Binder design against an AbiEi antitoxin C-terminal domain-containing protein

The target was an AbiEi antitoxin C-terminal domain-containing protein from Bacillota, possibly a single domain of it. The site spanned strands, helices and loops, mixing arginines with aromatic and aliphatic side chains.

Target sequence: MDSGYMKQIRERILAAEDETTFATSDFADIADSATVRQSLNRLVQAGILQRILRGIFVKPKFCSTLNEFVEVNPDAVAKTLARTYHWTITPYGNAALYLSGLSNQKPSIWSYMSNGPYRTYEWNSIRIEFRHRTNKKFIGLSYPTL

Starting minibinder, 73 residues: GPPPPEVTEDEIRNPNSPYADHLDDLKDGPDGPNGKTTYQKPPDDDEPSTPQDLYDDLASRIYLLLKELGLIQ

In silico complex, binder last:
């Protein structure tokens, strides 16, 4: 029987909607990081979570029509990463066009301008790219002149 | 432009490296079975300069405008 920490972590995940993306830091209110990491690893082994990337997990959704798990939403993963590291991000290029509704073509590369460091994340032929920009025009909604 | 060069895990684990700040991330264990996290060195130039860079930058500006106007979430 697990301690109260494992129970609280499991209950939060089970209460979340399917396809929710979690980071290790999302449970810092419950336990220290080592305990959270161990608990999340056990939940992956139990099939309650799938590990996508270092410190990033999804509550999987199974599609019975296709007899397969629903693909992980790359924008959700990017937002979870940004939340974890306190980055301000804005979609860039084809990802921006798709998320704006100006393109119906899902990109294979999800690029974001970010005030964080340059980083790339890949899984299952999906790529997220964080590109560092010091230009403040993408951080807020201020437009210098249009 | 080409992607910025990669930072190796050996560089992250070297306490004299400027990249040692990433060390805490490695405590989260490995990526998932089909995943890969890549830490990258800062590029020499991060300003848009090619026509494709300018197009990609414009897409971001349009996204922000539509969001401010409440036309997208």
């Amino acid at each position: 029987m697990d301690s109260g920490y494992m129970k609280q972590i499991r209950e939060r995940i089970l209460a979340a909607e399917d396809e929710t993306t979690f980071a290790t830091s999302d449970f810092a209110d419950i336990a220290d990081s080592a305990t959270v990491r161990q608990s999340l690893n056990r939940l992956v082994q139990a099939g309650i979570l799938q590990r996508i990337l270092r410190g990033i997990f999804v509550k999987p959704k199974f599609c019975s029509t296709l007899n397969e798990f629903v693909e992980v939403n790359p924008d959700a993963v990017a937002k979870t990463l940004a939340r974890t590291y306190h980055w301000t991000i804005t979609p860039y290029g084809n990802a921006a066009l798709y998320l704006s509704g100006l393109s119906n073509q899902k990109p294979s590369i999800w690029s974001y301008m970010s005030n964080g460091p340059y980083r790339t994340y890949e899984w299952n032929s999906i790529r997220i790219e964080f590109r560092h920009r010091t230009n403040k025009k993408f951080i807020g909604l201020s437009y210098p002149t249009l | 432009g080409p992607p910025p060069p990669e930072v190796t895990e050996d560089e992250i684990r070297n306490p004299n490296s400027p990249y040692a700040d990433h060390l805490d991330d490695l405590k989260d264990g490995p990526d998932g079975p089909n995943g890969k996290t890549t830490y990258q060195k800062p590029p020499d130039d991060d300003e848009p300069s090619t026509p494709q860079d300018l197009y990609d930058d414009l897409a971001s500006r349009i996204y922000l405008l539509l969001k401010e106007l409440g036309l997208i979430q």

All structures and binding effects here were computed, and confirming them would take experiments.

1. With tyrosine in place of Leu26 and lysine in place of Arg61, the binder was predicted to bind worse than the start. Position 26 traded a faint contact with target Arg54 for one with target Tyr85. Arg61 had sat near the like charge of target Lys137, whereas Lys61 found no lasting partner. The binder shifted, and neither replacement could be blamed alone.

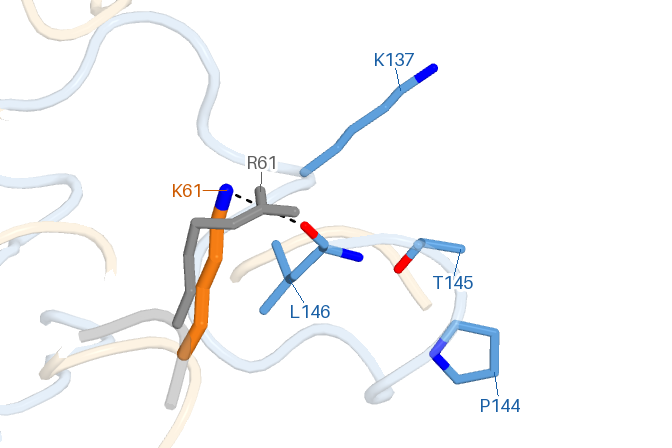
Lysine (orange) in place of Arg61 (gray), with target Lys137, Pro144, Thr145 and Leu146 in blue. Throughout, dashed lines are the polar contacts of just the one model drawn; the text goes by what most predictions agree on, which may be fewer bonds.

2. Alanine in place of Lys27, phenylalanine in place of Asp56, isoleucine in place of Leu64 and tryptophan in place of Ile72 were predicted to be severely damaging. Lys27's backbone had bonded to target Arg37, while the other three had rested against target Tyr92 and Gly93, Thr90, and Ser100, respectively. The mutant could not be placed reliably, leaving the cause unresolved.

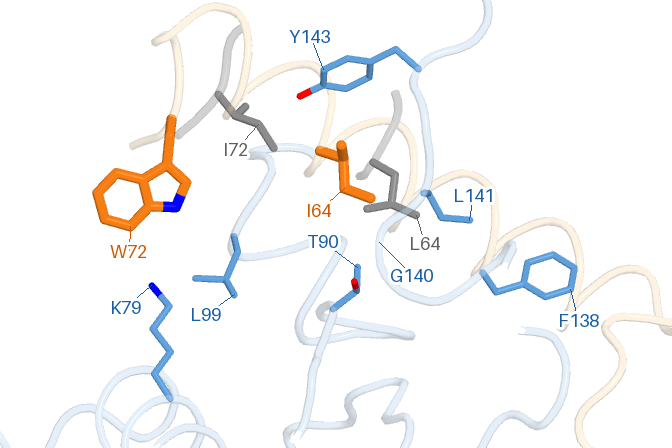
Isoleucine in place of Leu64 and tryptophan in place of Ile72, with target Thr90, Leu99 and Phe138.

3. Proline in place of Gly32 and asparagine in place of Gln40 came out ahead in the prediction. Pro32 exchanged glycine's backbone hydrogen bond to target Ile52 for packing across target Arg51, Ile52 and Leu53. Asn40 stayed against target Tyr118 and added a backbone bond to it, plausibly extending the neighbouring strand pairing. Both loop replacements were carried forward.

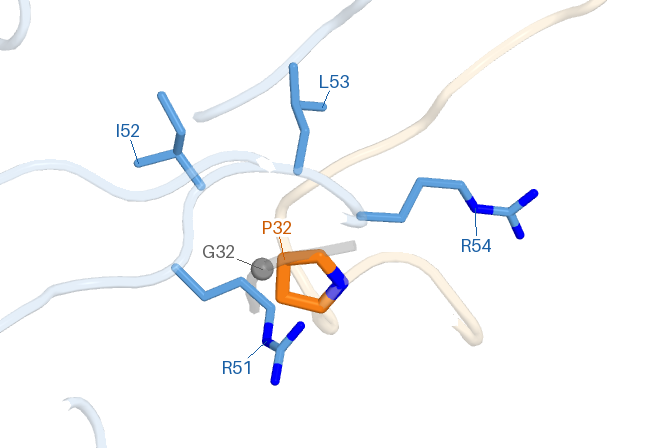
Proline in place of Gly32, beside target Arg51, Ile52, Leu53 and Arg54.

4. A mutant with tyrosine in place of His22 and phenylalanine in place of Asp57 scored below the best design so far. In helix 2, position 22 lost its hydrogen bond to target Arg119 and only grazed target Arg54. In helix 3, position 57 swapped a salt bridge with target Arg133 for packing against target Met113 and Phe138. Contacts near the binder's N terminus also disappeared, and the two effects could not be separated.

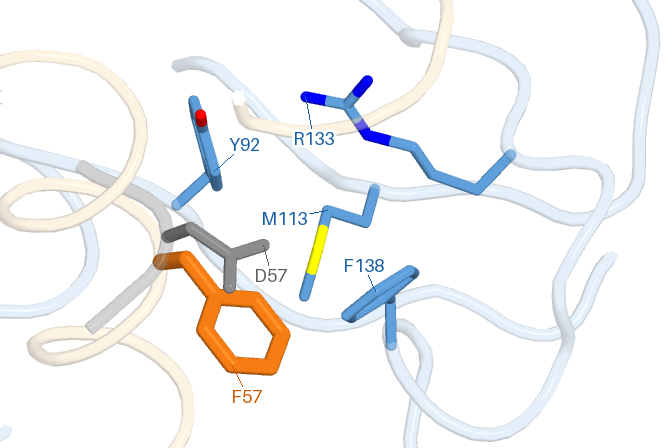
Phenylalanine in place of Asp57, with target Tyr92, Met113, Arg133 and Phe138.

5. Asparagine in place of Pro42, glutamate in place of Asp53, and phenylalanine in place of both Tyr55 and Asp57 were predicted to be advantageous. Two previously unengaged positions found partners: loop residue Asn42 bonded to target Tyr118's backbone and lay against target His132, and Phe55 met target Leu97. Phe57 again traded target Arg133 for Met113 and Phe138, while position 53 still only brushed target Tyr92. Covering hydrophobic surface and anchoring the loop may both have helped. All four were kept.

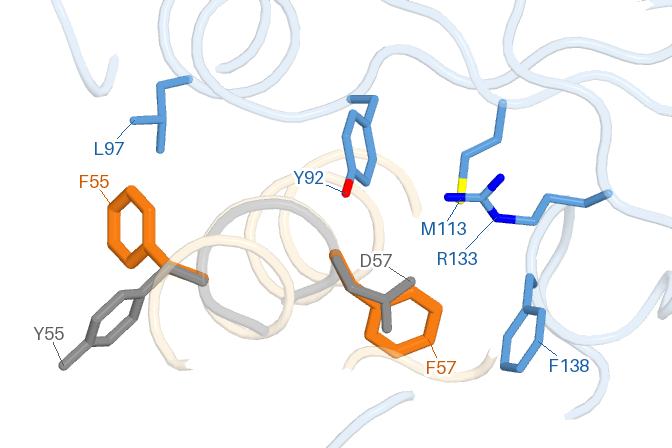
Phenylalanine in place of both Asp57 and Tyr55, with target Leu97, Met113, Arg133 and Phe138.

6. Proline in place of Asp44 came out behind in the prediction. Neither residue held a target contact from this loop, and binder Asp46 actually gained a backbone bond to target Arg133. The contacts did not explain the loss.

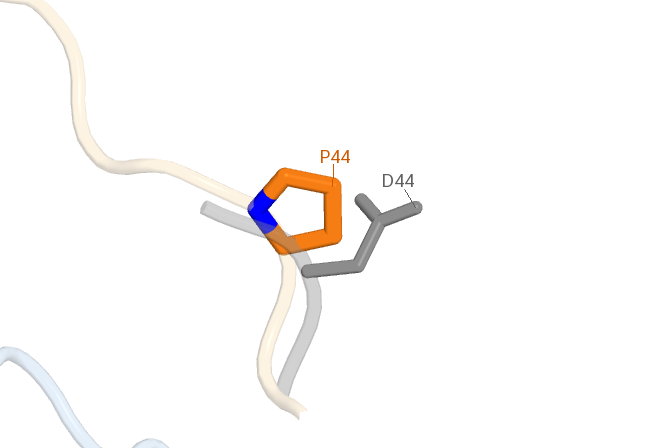
Proline in place of Asp44, with no target residue near enough to draw.

7. With tyrosine in place of Asn40, the mutant was expected to be a stronger binder. Tyr40 retained the backbone bond and packing with target Tyr118, spread across target Arg119 and Thr120, and hydrogen-bonded to the latter. A broad ring with a polar tip apparently suited this strand surface. Binder Asp21 and Asp24 also gained contacts, and Tyr40 was kept.

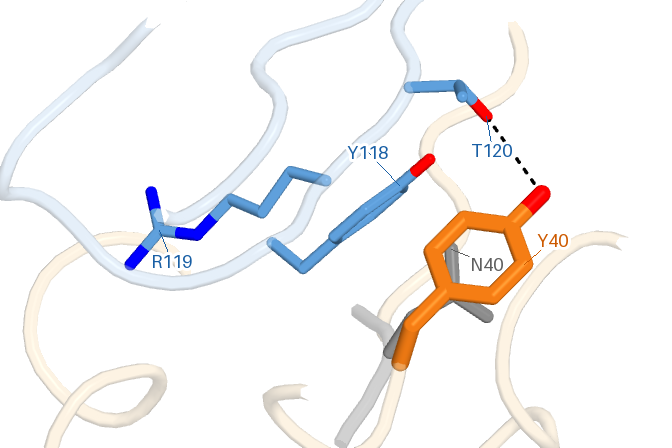
Tyrosine in place of Asn40, alongside target Tyr118, Arg119 and Thr120.

8. Glutamine in place of Asp28 was predicted to be highly damaging. From helix 2, the aspartate had formed a salt bridge with target Arg37 and a hydrogen bond with target Thr24. The binder moved, leaving Gln28 against target Pro117. The longer, neutral amide probably could not replace the carboxylate as an anchor.

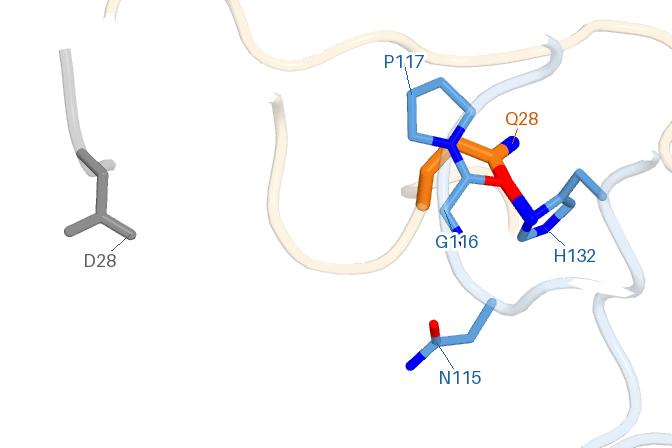
Glutamine in place of Asp28, with the earlier binder overlaid on the new pose, near target Pro117 and His132.

9. Isoleucine in place of Pro30 was predicted to be tolerated, without gain. Both residues merely skimmed target Arg54, suggesting that this loop side chain contributed little. Pro30 stayed.

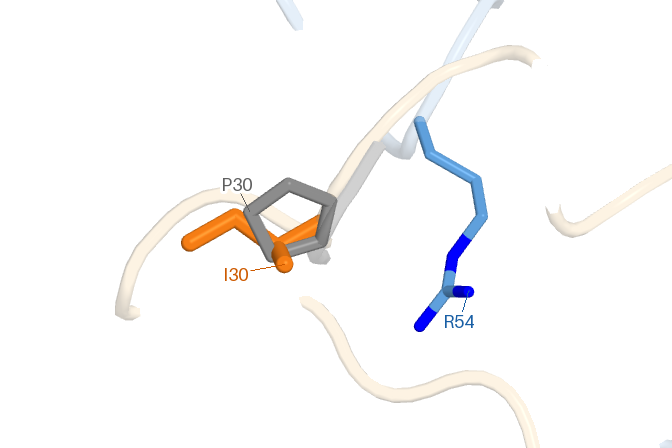
Isoleucine in place of Pro30, near target Arg54.

10. With glutamate in place of Asp31 and glutamine in place of Pro32, the mutant was predicted to bind worse. Position 31 lost its salt bridge to target Arg54 despite keeping its charge. Gln32 only grazed that arginine, whereas proline had lain against target Arg51 and Leu53. Longer, more flexible side chains may have fitted this loop poorly, though neither was tested alone.

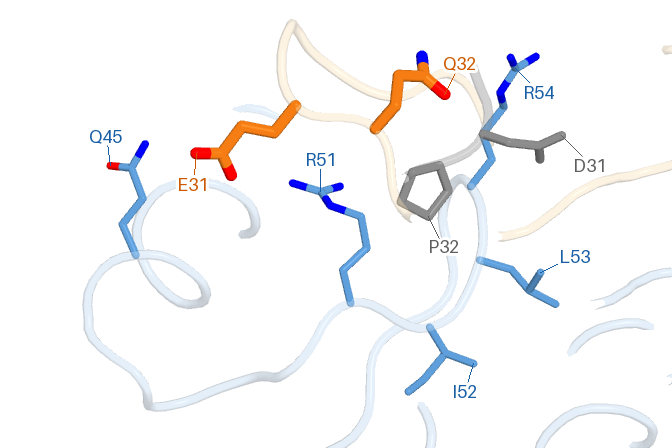
Glutamine in place of Pro32 and glutamate in place of Asp31, with target Arg51, Leu53 and Arg54.

11. Aspartate in place of Thr38 scored far below the best design so far. Threonine had paired backbone to backbone with target Thr120, but Asp38 made only glancing contact with target Pro117, Tyr118 and Arg119 in a displaced binder. Beta-branched threonine favors strands much more than aspartate does, so disrupted pairing was a likely cause.

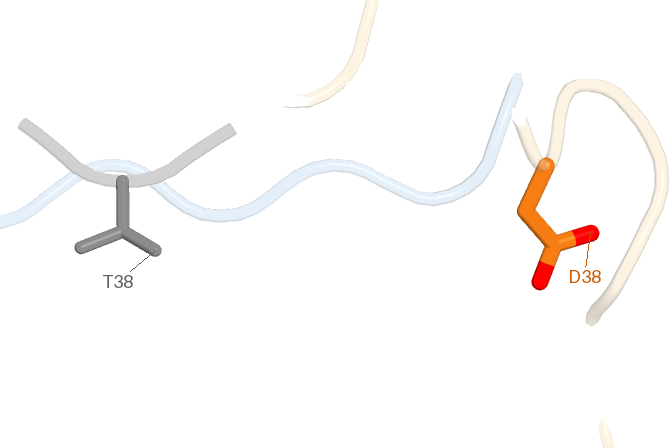
Aspartate in place of Thr38, with the earlier binder overlaid on the new pose and no target residue close enough to draw.

12. Leucine in place of Asp25 and proline in place of Asp31 were expected to give a weaker binder. Asp25 had hydrogen-bonded to target Tyr85 and Tyr121 and formed a salt bridge with target Arg119. Leucine offered only packing, against target Gly55, Thr84 and Tyr85. Pro31 still touched target Arg54, without the salt bridge. Losing either charge could have mattered.

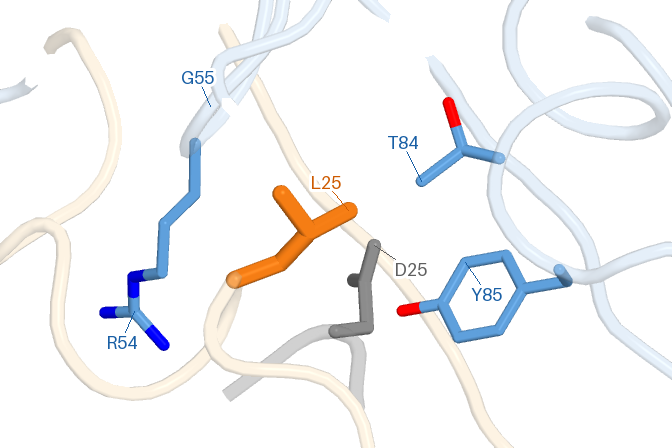
Leucine in place of Asp25, with the earlier binder overlaid on the new pose, near target Gly55, Thr84 and Tyr85.

13. Aspartate in place of His22, threonine in place of Tyr40, aspartate in place of Phe57 and arginine in place of Glu68 came out far behind in the prediction. Position 22 let go of target Pro117 and Arg119, and Thr40 retained only packing with target Tyr118. Asp57 left target Met113 and Phe138 for Arg133, while previously free position 68 reached target Tyr143. The binder shifted. Removing the aromatic contacts plausibly contributed, but no replacement was isolated.

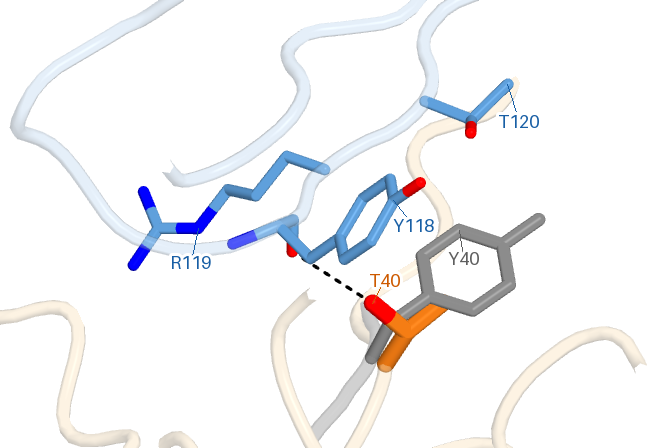
Threonine in place of Tyr40, beside target Tyr118, Arg119 and Thr120.

14. Alanine in place of His22 scored about level with the best design so far and was not kept. It gave up packing against target Pro117 and a hydrogen bond to target Arg119, which it now scarcely reached. Those contacts seemed dispensable, or were offset by new packing from binder Asp28 and Asn42.

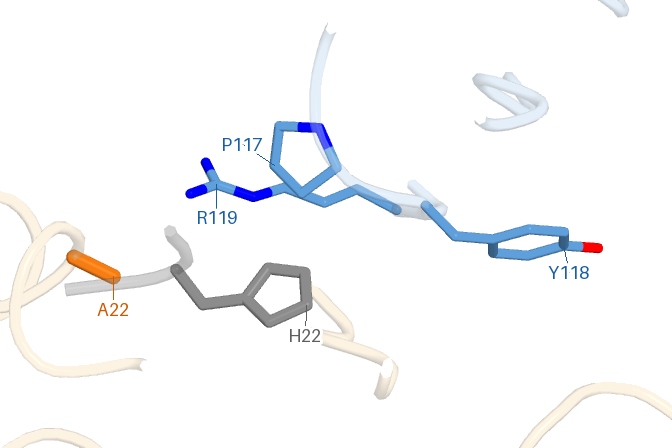
Alanine in place of His22, with target Pro117, Tyr118 and Arg119.

15. Isoleucine in place of Pro4 left predicted binding essentially unchanged. Either nonpolar side chain in this N-terminal loop rested against target Tyr118, apparently to similar effect. Pro4 was retained.

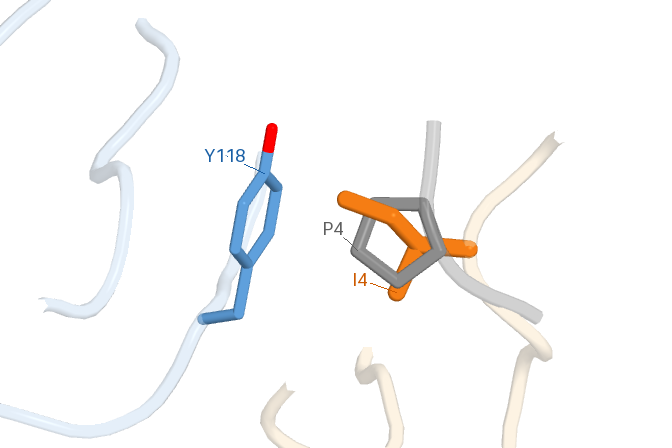
Isoleucine in place of Pro4, next to target Tyr118.

16. Arginine in place of Lys36 was predicted to be tolerated, with no advantage. Both strand residues bonded to target Glu122 through the backbone, which probably made the choice of basic side chain unimportant. Lys36 remained.

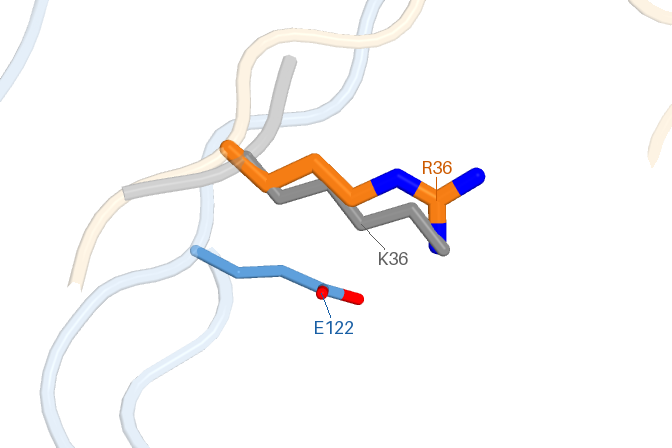
Arginine in place of Lys36, beside target Glu122.

17. With arginine in place of Lys36, valine in place of Thr37, aspartate in place of Asn42 and methionine in place of Arg61, the mutant was predicted to bind far worse. Arg36 kept its backbone bond, Val37 added target Arg119 to its contact with target Tyr121, and Met61 met target Ile139 where arginine had made only faint contacts. Asp42 lost both target Tyr118 and His132. That loss was a plausible cause, although only the tolerated Arg36 had been tested alone.

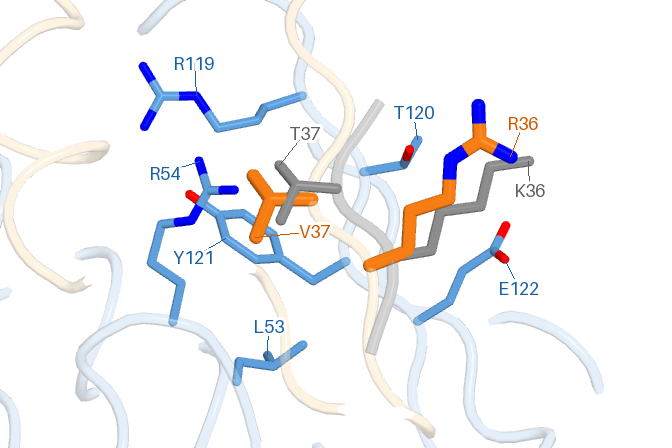
Arginine in place of Lys36 and valine in place of Thr37, with target Arg119, Tyr121 and Glu122.

The best design overall was mutant 7, predicted to bind far better than the start. It carried Pro32, Tyr40, Asn42, Glu53, Phe55 and Phe57.

Final sequence: GPPPPEVTEDEIRNPNSPYADHLDDLKDGPDPPNGKTTYYKNPDDDEPSTPQELFDFLASRIYLLLKELGLIQ

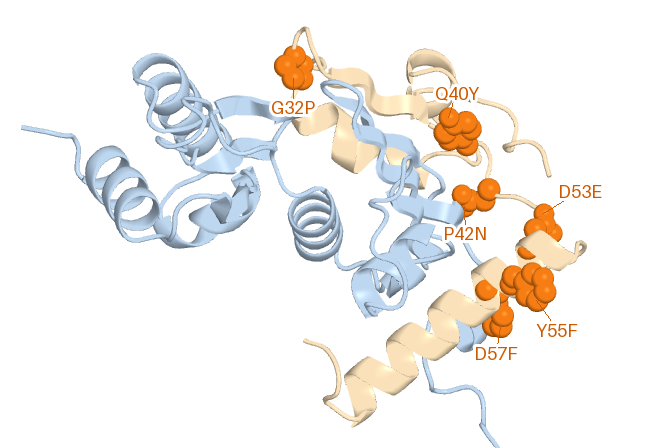
The whole final complex, with the target pale blue, the binder pale orange and side chains that differ from the start as orange spheres.

The predictions favored short acidic side chains at binder positions 25, 28 and 31, facing target Arg119, Arg37 and Arg54, with the clearest evidence for Asp28. They also favored backbone pairing along target Tyr118 to Glu122, supported by strand-forming Thr38 and a tyrosine at binder position 40. Binder Pro32 against target Arg51 and Leu53, a neutral amide at binder position 42, and binder Phe57 against target Met113 and Phe138 all belonged to improved mutants, though none was tested alone. Binder positions 4, 22, 30 and 36 each accepted a replacement without benefit. The changes to avoid, by these predictions, were neutralizing the acidic anchors, putting aspartate in the strand at position 38, lengthening side chains 31 and 32 together, and combinations that stripped the contacts of binder Tyr40, Asn42 or Phe57.